# Editing an antibody against NusB

The target is the transcription termination factor NusB from Mycoplasmatota, and the binder is an antibody Fv with a heavy chain (HC) and a light chain (LC).

Target sequence: MKKQANQRSQYQIRYDRLTFIYQALLLDLNLDEIYQAISQLEDLKDQEFLTNWTGLINQVPTIVSTHLKESWSWNRLDYMIKALFNLVITEAKVLKTEKAILISQATKLIQEYGDLNSIKLVSAILNKVI

Starting design: VH: QVQLQESGPGLVKPSETLSLTCTVSGFSISVYLWHWVRQAPGKGLEWLGVIFQKSPTNYNTPFTSRLTISVDTSKNQFSLKLSSVTAADTAVYYCARLDLSAFSHWGQGTLVTVSS VL: EIVLTQSPDFQSVTPKEKVTITCRASQSVSNALHWYQQKPDQSPKLLIKHGSTLLSGIPSRFSGSGSGTDFTLTINSLEAEDAATYYCQQSLGLPFTFGQGTKLEIK

A model of the two together, with the target as the first chain:
Amino acid sequence: MKKQANQRSQYQIRYDRLTFIYQALLLDLNLDEIYQAISQLEDLKDQEFLTNWTGLINQVPTIVSTHLKESWSWNRLDYMIKALFNLVITEAKVLKTEKAILISQATKLIQEYGDLNSIKLVSAILNKVI
Amino acid sequence: QVQLQESGPGLVKPSETLSLTCTVSGFSISVYLWHWVRQAPGKGLEWLGVIFQKSPTNYNTPFTSRLTISVDTSKNQFSLKLSSVTAADTAVYYCARLDLSAFSHWGQGTLVTVSS
Amino acid sequence: EIVLTQSPDFQSVTPKEKVTITCRASQSVSNALHWYQQKPDQSPKLLIKHGSTLLSGIPSRFSGSGSGTDFTLTINSLEAEDAATYYCQQSLGLPFTFGQGTKLEIK
């Protein structure tokens, strides 16, 4: 068993969880496949967080959709943005991380990996739902 | 700092199995952003597939019956096997890291020639 | 699968000219479109992600625009080192697909 000597920053922890969620959504994994993949992760806190996320998978699209414009739908969102909403809404509900921290970290993740044009949309929705 | 290096035989006989390994340094392979892409001589880029941890996988449709991608986390490596090869499988093979949408890091590429 | 069609397939250009390459998607890819440069015997190099975001270290003469189905890569003052093949790639959905490529040569 590897020791938990991980010195990951909170940003790196969020990135790692984001990439897990991104791949699960992109590959359209079912719950059994997701649980199997979670069980293979080394970090037990990542396992716990992502297990909690599985309980919210069906809720996150609904929560976000109530704040999308009529011409948009959840299915039209880029997978990175879908994963980001899943990550941030889960952390808000489960870990009670402050809204300002979550919006700042989401913005930083979009700036590095995402579509910059989505920052205002994501920030506005997150401000309303977390 | 992330570096990818393909390795494997450069010559494969028709009907045999093409086998390549990508060695990753500077980043843990347990983060599942690793893909294979190939490029036939004088042609464009073709996405082959991706693996999520040890499984599941997703392969481009023409390859679903012949392609296997696998991971060895202890060696920080992921591998490609393509069975029943023909001359049409002659290409430069690249391993690549996906950063949530785009391929930010590529290996040098390795030419595999399928010939008698 | 989402087909990406680039135009032109080939262009011979004089240094310092403005060059425009287009990529048309068979269906909307929103902003999930990325541009790569590939020089002979080299691996592809990411230039622009999400239609318009220039990667660190890429010269400012490169720019990208567009969304949905129509995207453009622009080189505003071509330099000799820009002779290469350029590819667009979509990440909206699997399978990921590339355009057929646009080869730029120096006159």
């Amino acid at each position: 068993m590897k020791k938990q000597a991980n010195q990951r920053s909170q940003y790196q922890i969020r990135y790692d969880r984001l990439t897990f969620i991104y791949q699960a959504l992109l590959l359209d994994l079912n719950l059994d496949e997701i649980y199997q993949a979670i069980s293979q992760l080394e970090d037990l806190k990542d396992q716990e967080f992502l297990t909690n996320w599985t309980g919210l998978i069906n809720q996150v699209p609904t929560i976000v959709s109530t704040h999308l414009k009529e011409s948009w739908s959840w299915n039209r969102l880029d997978y990175m943005i879908k994963a980001l909403f899943n990550l941030v809404i889960t952390e808000a509900k489960v870990l009670k991380t402050e809204k300002a921290i979550l919006i700042s970290q989401a913005t930083k993740l979009i700036q590095e990996y995402g579509d910059l044009n989505s920052i205002k949309l994501v920030s506005a929705i997150l401000n309303k739902v977390i | 700092q992330v570096q990818l290096q393909e390795s494997g035989p450069g010559l494969v006989k028709p009907s045999e199995t093409l086998s390549l390994t990508c060695t990753v340094s500077g980043f843990s392979i347990s983060v599942y952003l690793w893909h294979w892409v190939r490029q036939a001589p004088g042609k464009g880029l073709e996405w082959l597939g991706v693996i999520f941890q040890k499984s599941p996988t997703n392969y481009n449709t023409p390859f679903t019956s012949r392609l296997t991608i696998s991971v060895d986390t202890s060696k920080n490596q992921f591998s490609l096997k393509l069975s029943s090869v023909t001359a049409a499988d002659t290409a430069v093979y690249y391993c690549a890291r996906l950063d949530l949408s785009a391929f930010s890091h590529w290996g040098q590429g390795t030419l595999v020639t399928v010939s008698s | 699968e989402i087909v990406l069609t680039q135009s032109p397939d080939f262009q011979s250009v004089t240094p310092k000219e403005k060059v425009t390459i287009t990529c048309r998607a068979s269906q909307s890819v929103s902003n999930a479109l990325h541009w790569y440069q590939q020089k002979p015997d080299q691996s592809p190099k990411l230039l622009i992600k999400h239609g318009s975001t220039l990667l660190s270290g890429i010269p400012s003469r490169f720019s990208g625009s567009g969304s949905g189905t129509d995207f453009t890569l622009t080189i505003n003052s071509l330099e000799a080192e820009d002779a290469a093949t350029y590819y667009c790639q979509q990440s909206l959905g699997l399978p990921f697909t590339f355009g057929q490529g646009t080869k730029l040569e120096i006159k």

All structures and binding outcomes here are computed, and none has been checked by experiment. Numbering runs sequentially along each chain. Binder residues carry HC or LC, and unprefixed residues belong to NusB.

In the starting design, HC Leu100 sits among Tyr15, Leu18, Thr19, Tyr22, Met80 and Tyr113. HC Phe52 covers a patch around Leu27, while the light chain meets Leu26 and the stretch from Glu112 to Leu116. Each design is made from the template, the best design so far.

## Design 1

HC F52N and K54S come with LC A32H and K49M. In the template, HC Phe52 rests on Phe20, Gln23, Leu27, Leu29 and Ala37, and LC Lys49 hydrogen-bonds to the Glu112 backbone. The other two make only glancing contact.

Predicted binding is sharply reduced, and no reliable pose emerges. Putting a polar amide over a largely hydrophobic patch may contribute, as may removing the lysine.

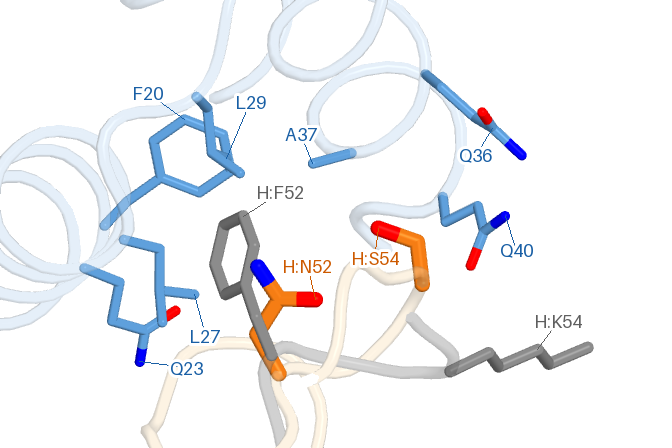
HC F52N and K54S near Phe20, Leu27 and Gln40, with old side chains gray, new ones orange and target residues blue. In every panel, a dashed line is a polar contact in that particular model; the text counts only contacts that most of the models share.

## Design 2

The edits are HC Y32K, L33Q, L100Y and S101N. HC Tyr32 touches Thr19, HC Leu33 touches Gln23, and HC Leu100 fills its pocket with HC Ser101 at the rim.

This set is predicted to be very harmful. The antibody cannot be placed with confidence, possibly because tyrosine is too bulky for the pocket.

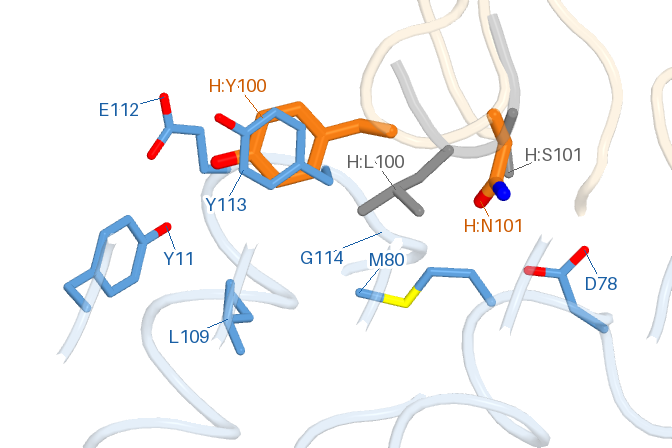
HC L100Y and S101N overlaid on the template's pose, near Met80, Leu109 and Tyr113.

## Design 3

HC V31S, Y32G, Q53G and D99G all shrink side chains. HC Val31 and HC Tyr32 lie by Thr19, HC Gln53 touches Gln40 and hydrogen-bonds to the Ala37 backbone, and HC Asp99 leans on Tyr113.

The combination is expected to hurt badly. Only faint contacts remain at these positions, though LC Lys49 now reaches Tyr113. The glycines probably cost both packing and loop rigidity.

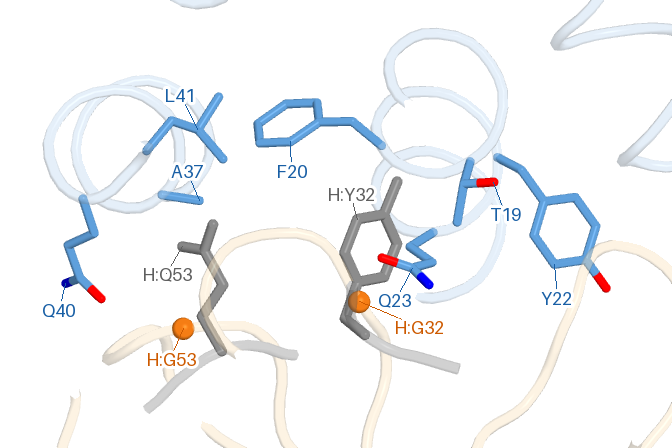
HC Y32G and Q53G beside Thr19, Gln23, Ala37 and Gln40.

## Design 4

HC Y32G and Q53G, facing Thr19 and Ala37, now join HC D99T, at Tyr113, and HC S104D, away from the target.

Predicted binding is reduced. HC Thr99 keeps the Tyr113 contact and HC Asp104 finds no partner, so the lost Thr19 and Ala37 contacts are a plausible cause.

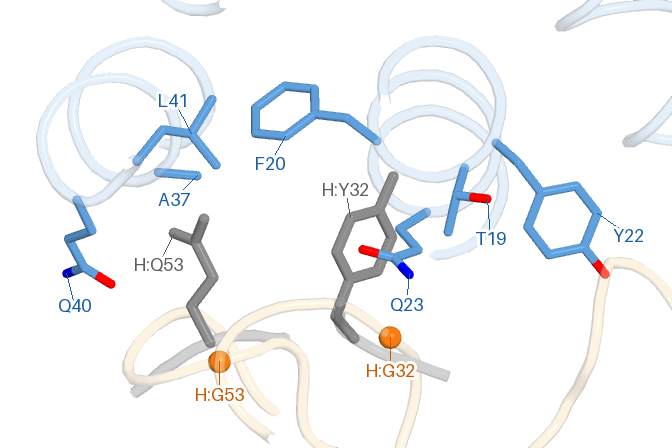
HC Y32G and Q53G with Thr19, Gln23 and Ala37.

## Design 5

HC K54L accompanies LC A32G, T53D and F96G. The first two positions graze Gln40 and Asp78, respectively. LC Thr53 lies against Leu116, and LC Phe96 against Leu26.

These edits are predicted to destabilize the complex. LC Asp53 gains a hydrogen bond to the Leu116 backbone but sits near Asp115, and LC Gly96 cannot reach Leu26. Charge repulsion and lost packing may outweigh the new bond.

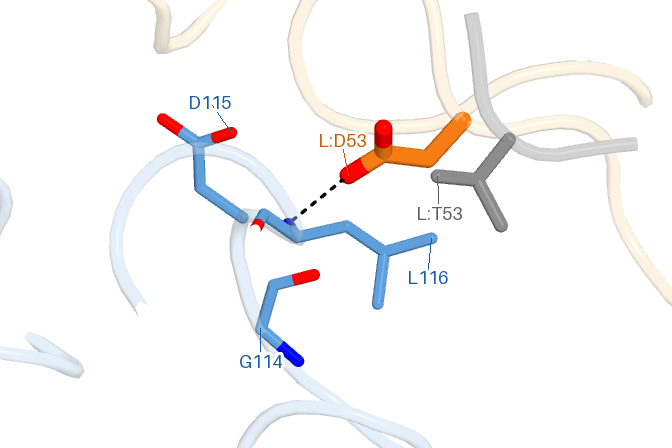
LC T53D beside Gly114, Asp115 and Leu116.

## Design 6

Here HC Y32G and Q53G are combined with HC S101A and LC G93Q. HC Ser101 skims the pocket rim near Tyr22, and LC Gly93 brushes Tyr79.

The set is predicted to be harmful. HC Lys54 settles onto Gln40, but that apparently does not repay contacts lost at Thr19, Ala37 and Leu29.

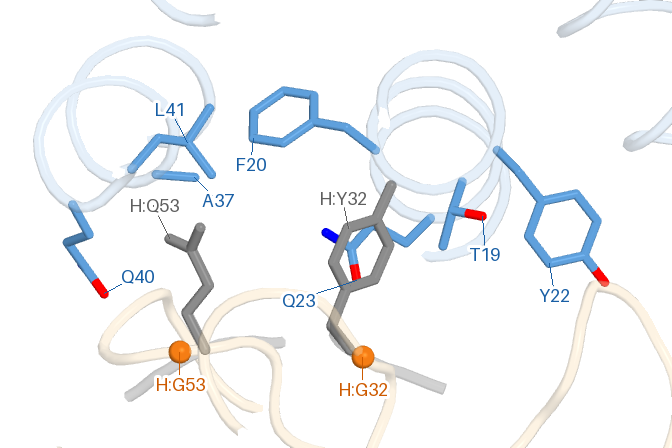
HC Y32G and Q53G near Thr19, Ala37 and Gln40.

## Design 7

HC Y32G, Q53G and S101A appear with HC L98M, which replaces a leucine resting on Tyr22.

The edits are expected to hurt. HC Met98 preserves that contact, while HC Pro56 slips off Leu29. The glycine pair is a shared suspect with designs 3, 4 and 6, though none tests it alone.

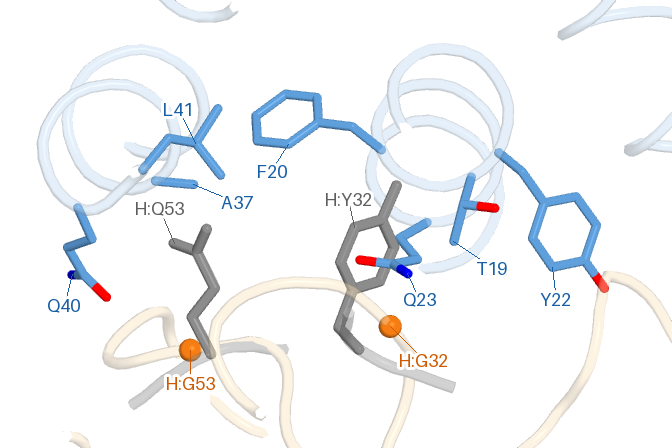
HC Y32G and Q53G alongside Tyr22, Gln23 and Ala37.

## Design 8

HC V31A and S101G, with LC A32V and L92F, alter residues in light contact with Thr19, Tyr22, Asp78 and Tyr79, respectively.

Predicted binding is essentially unchanged, so the template stays. The backbones of HC Ala31 and HC Gly101 hydrogen-bond to Gln23 and Tyr22, and LC Val32 meets Asp78. Packing lost at Leu29 and Tyr113 may cancel these gains.

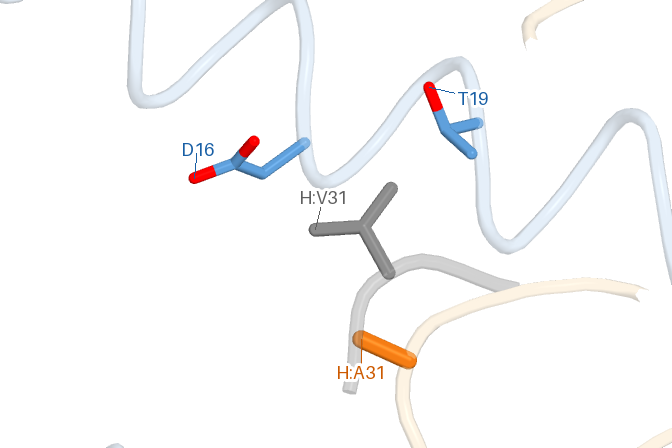
HC V31A next to Asp16 and Thr19.

## Design 9

HC P56A joins LC N31Y, L92V and L94G. HC Pro56 touches Leu29, LC Asn31 hydrogen-bonds to Asp115, LC Leu92 grazes Tyr79, and LC Leu94 covers Leu26.

The design is predicted to destabilize the complex severely. LC Tyr31 lies against Asp115 and Asn117 without the hydrogen bond. That loss, with thinner coverage of Leu26 and Leu29, is the likely cost.

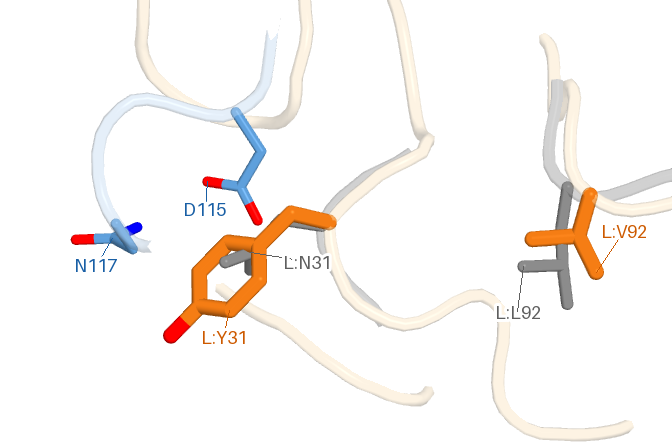
LC N31Y and L92V, shown with Asp115 and Asn117.

## Design 10

HC Y32N, Q53G, K54D and D99T change residues facing Thr19, Ala37, Gln40 and Tyr113, in that order.

Predicted binding is greatly reduced. HC Asp54 hydrogen-bonds to Gln40 and HC Thr99 stays on Tyr113, but the Thr19 contact fades and the Ala37 bond disappears. The contacts do not explain why the drop exceeds that of design 4.

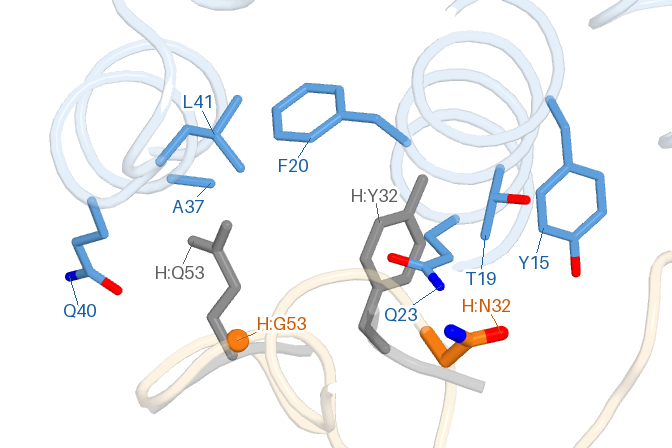
HC Y32N and Q53G among Thr19, Gln23, Ala37 and Gln40.

## Design 11

HC F52L, Q53G and D99N come with LC G93Q. The original residues contact the Leu27 patch, Ala37, Tyr113 and, faintly, Tyr79.

Together they are predicted to be harmless, and the template is retained. HC Leu52 still covers Gln23 and Leu27, suggesting that a smaller hydrophobic residue can serve. HC Asn99 adds a hydrogen bond to Tyr15, perhaps offsetting the one lost at Ala37.

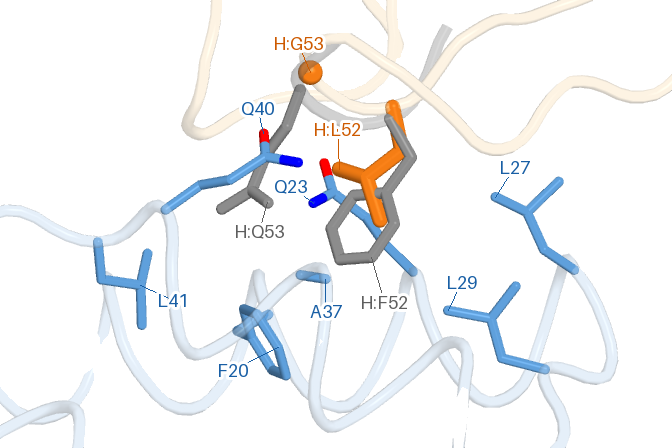
HC F52L and Q53G by Gln23, Leu27, Ala37 and Gln40.

## Design 12

HC L33D and S101Y are paired with LC K49F and F96W. The old residues meet Gln23, the pocket rim, the Glu112 backbone and Leu26, respectively.

This is expected to hurt a great deal, and the model gives no dependable pose. Burying a charge while adding bulky rings may spoil the fit.

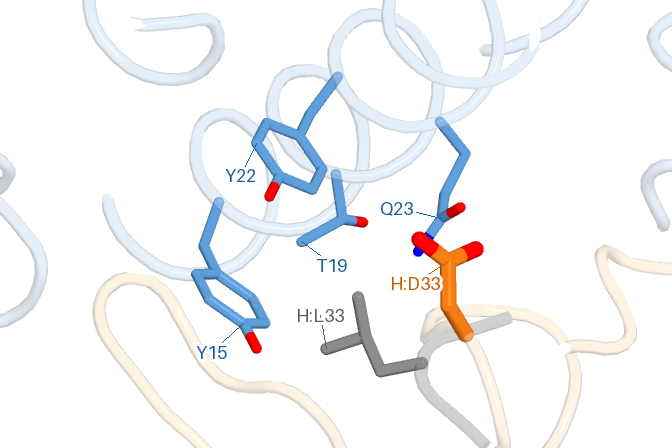
HC L33D overlaid on the template's pose, near Thr19, Tyr22 and Gln23.

## Design 13

The edits are HC Y32V, V50L and L100I, plus LC H50T. HC Tyr32 touches Thr19, HC Val50 brushes Leu27, HC Leu100 occupies the pocket, and LC His50 hydrogen-bonds to the Tyr113 backbone.

The combination is predicted to be harmful. HC Ile100 keeps most pocket contacts and HC Leu50 presses on Leu27. The penalty may come from looser contact with Thr19 and the missing Tyr113 bond.

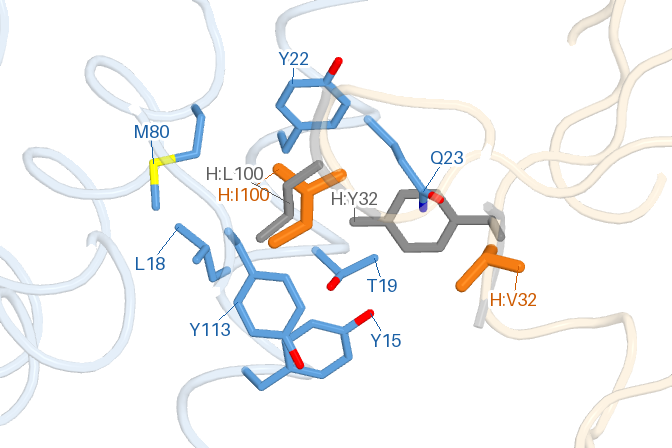
HC L100I and Y32V with Tyr15, Thr19, Tyr22 and Tyr113.

## Design 14

HC V50F, P56G and D99L accompany LC H50S. The heavy-chain positions face Leu27, Leu29 and Tyr113, while LC His50 lies along Tyr113 to Asp115.

Predicted binding is steeply reduced. With no trustworthy pose, crowding near Leu27 and loss of the histidine's hydrogen bond are only guesses.

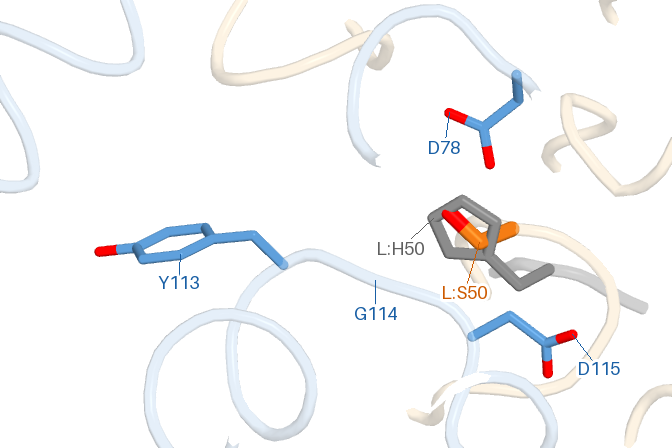
LC H50S near Tyr113, Gly114 and Asp115.

## Design 15

HC Y32G and P56K join LC S30N and N31R. HC Tyr32 touches Thr19, HC Pro56 touches Leu29, LC Ser30 grazes Trp72, and LC Asn31 hydrogen-bonds to Asp115.

Predicted binding is improved, and all four edits enter the template. HC Lys56 lies across Leu27 and Leu29 and forms a salt bridge with Glu33, while LC Arg31 forms one with Asp115. LC Asn30 hydrogen-bonds to the Arg76 backbone, and the HC Gly32 backbone to Gln23.

Long, positive side chains plausibly suit these acidic sites, though no edit is isolated. Glycine at HC 32 is evidently acceptable in this company, with HC Gln53 intact.

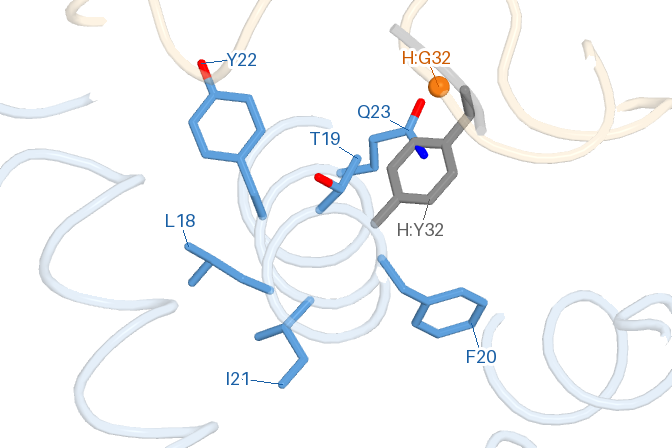
HC Y32G beside Thr19, Tyr22 and Gln23.

## Design 16

HC S55T, L98E, D99T and A102I are made on the new template. There, HC Ser55 skims Gln36, HC Leu98 rests on Tyr22, and HC Asp99 touches Tyr113 and hydrogen-bonds to Tyr15. HC Ala102 has no lasting contact.

The set is predicted to stabilize the complex, and all four edits are kept. HC Glu98 retains the Tyr22 packing and adds a hydrogen bond, and HC Ser101 also gains one to that tyrosine. These may outweigh lost bonds to Tyr15 and reduced packing at Phe20 and Tyr113. Neither HC Thr55 nor HC Ile102 holds a target contact.

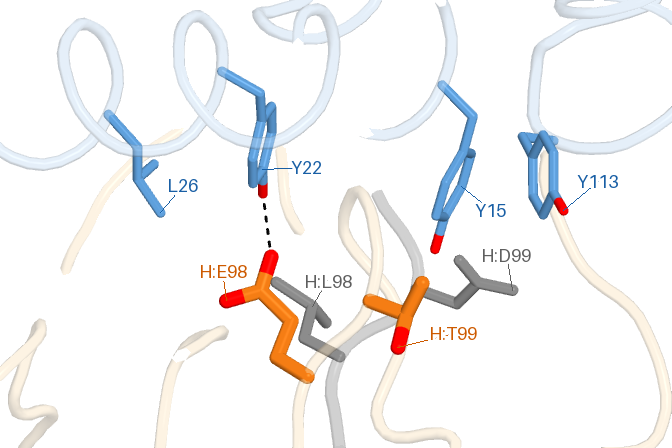
HC L98E and D99T with Tyr15, Tyr22, Leu26 and Tyr113.

## What NusB wants from a binder

Design 16 is the best overall, with a confidently modelled interface and predicted binding much improved over the start.

Final design: VH: QVQLQESGPGLVKPSETLSLTCTVSGFSISVGLWHWVRQAPGKGLEWLGVIFQKTKTNYNTPFTSRLTISVDTSKNQFSLKLSSVTAADTAVYYCARETLSIFSHWGQGTLVTVSS VL: EIVLTQSPDFQSVTPKEKVTITCRASQSVNRALHWYQQKPDQSPKLLIKHGSTLLSGIPSRFSGSGSGTDFTLTINSLEAEDAATYYCQQSLGLPFTFGQGTKLEIK

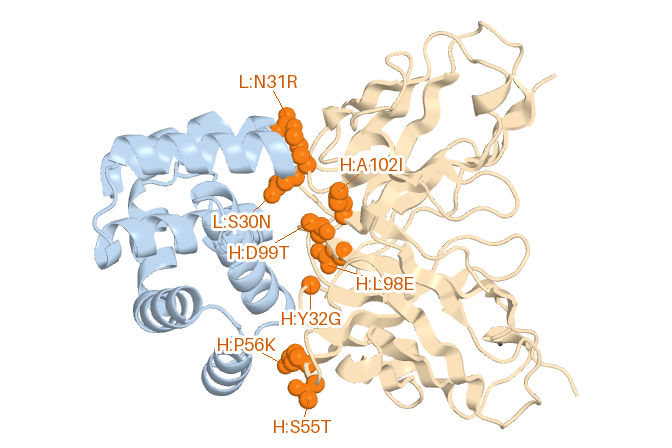
The final complex, with NusB pale blue, the binder pale orange and side chains changed from the start as orange spheres.

The predictions favor a hydrophobic core: leucine at HC 100 in the tyrosine-lined pocket, phenylalanine or perhaps leucine at HC 52 over Leu27, HC Leu33 against Gln23, and LC Leu94 and LC Phe96 on Leu26.

Around that core, they favor positive side chains at HC 56 and LC 31, facing Glu33 and Asp115, although only the Glu33 salt bridge persists in the final model. HC Glu98 and HC Ser101 supply hydrogen bonds to Tyr22, while HC Gln53, LC Asn30, LC Lys49 and LC His50 engage the target's backbone.

Because the edits come in groups, the warnings are tentative. The predictions disfavor polar replacements in the core, larger rings at the pocket, an acid beside Asp115, uncovering Leu26, and trimming HC 32 and HC 53 together.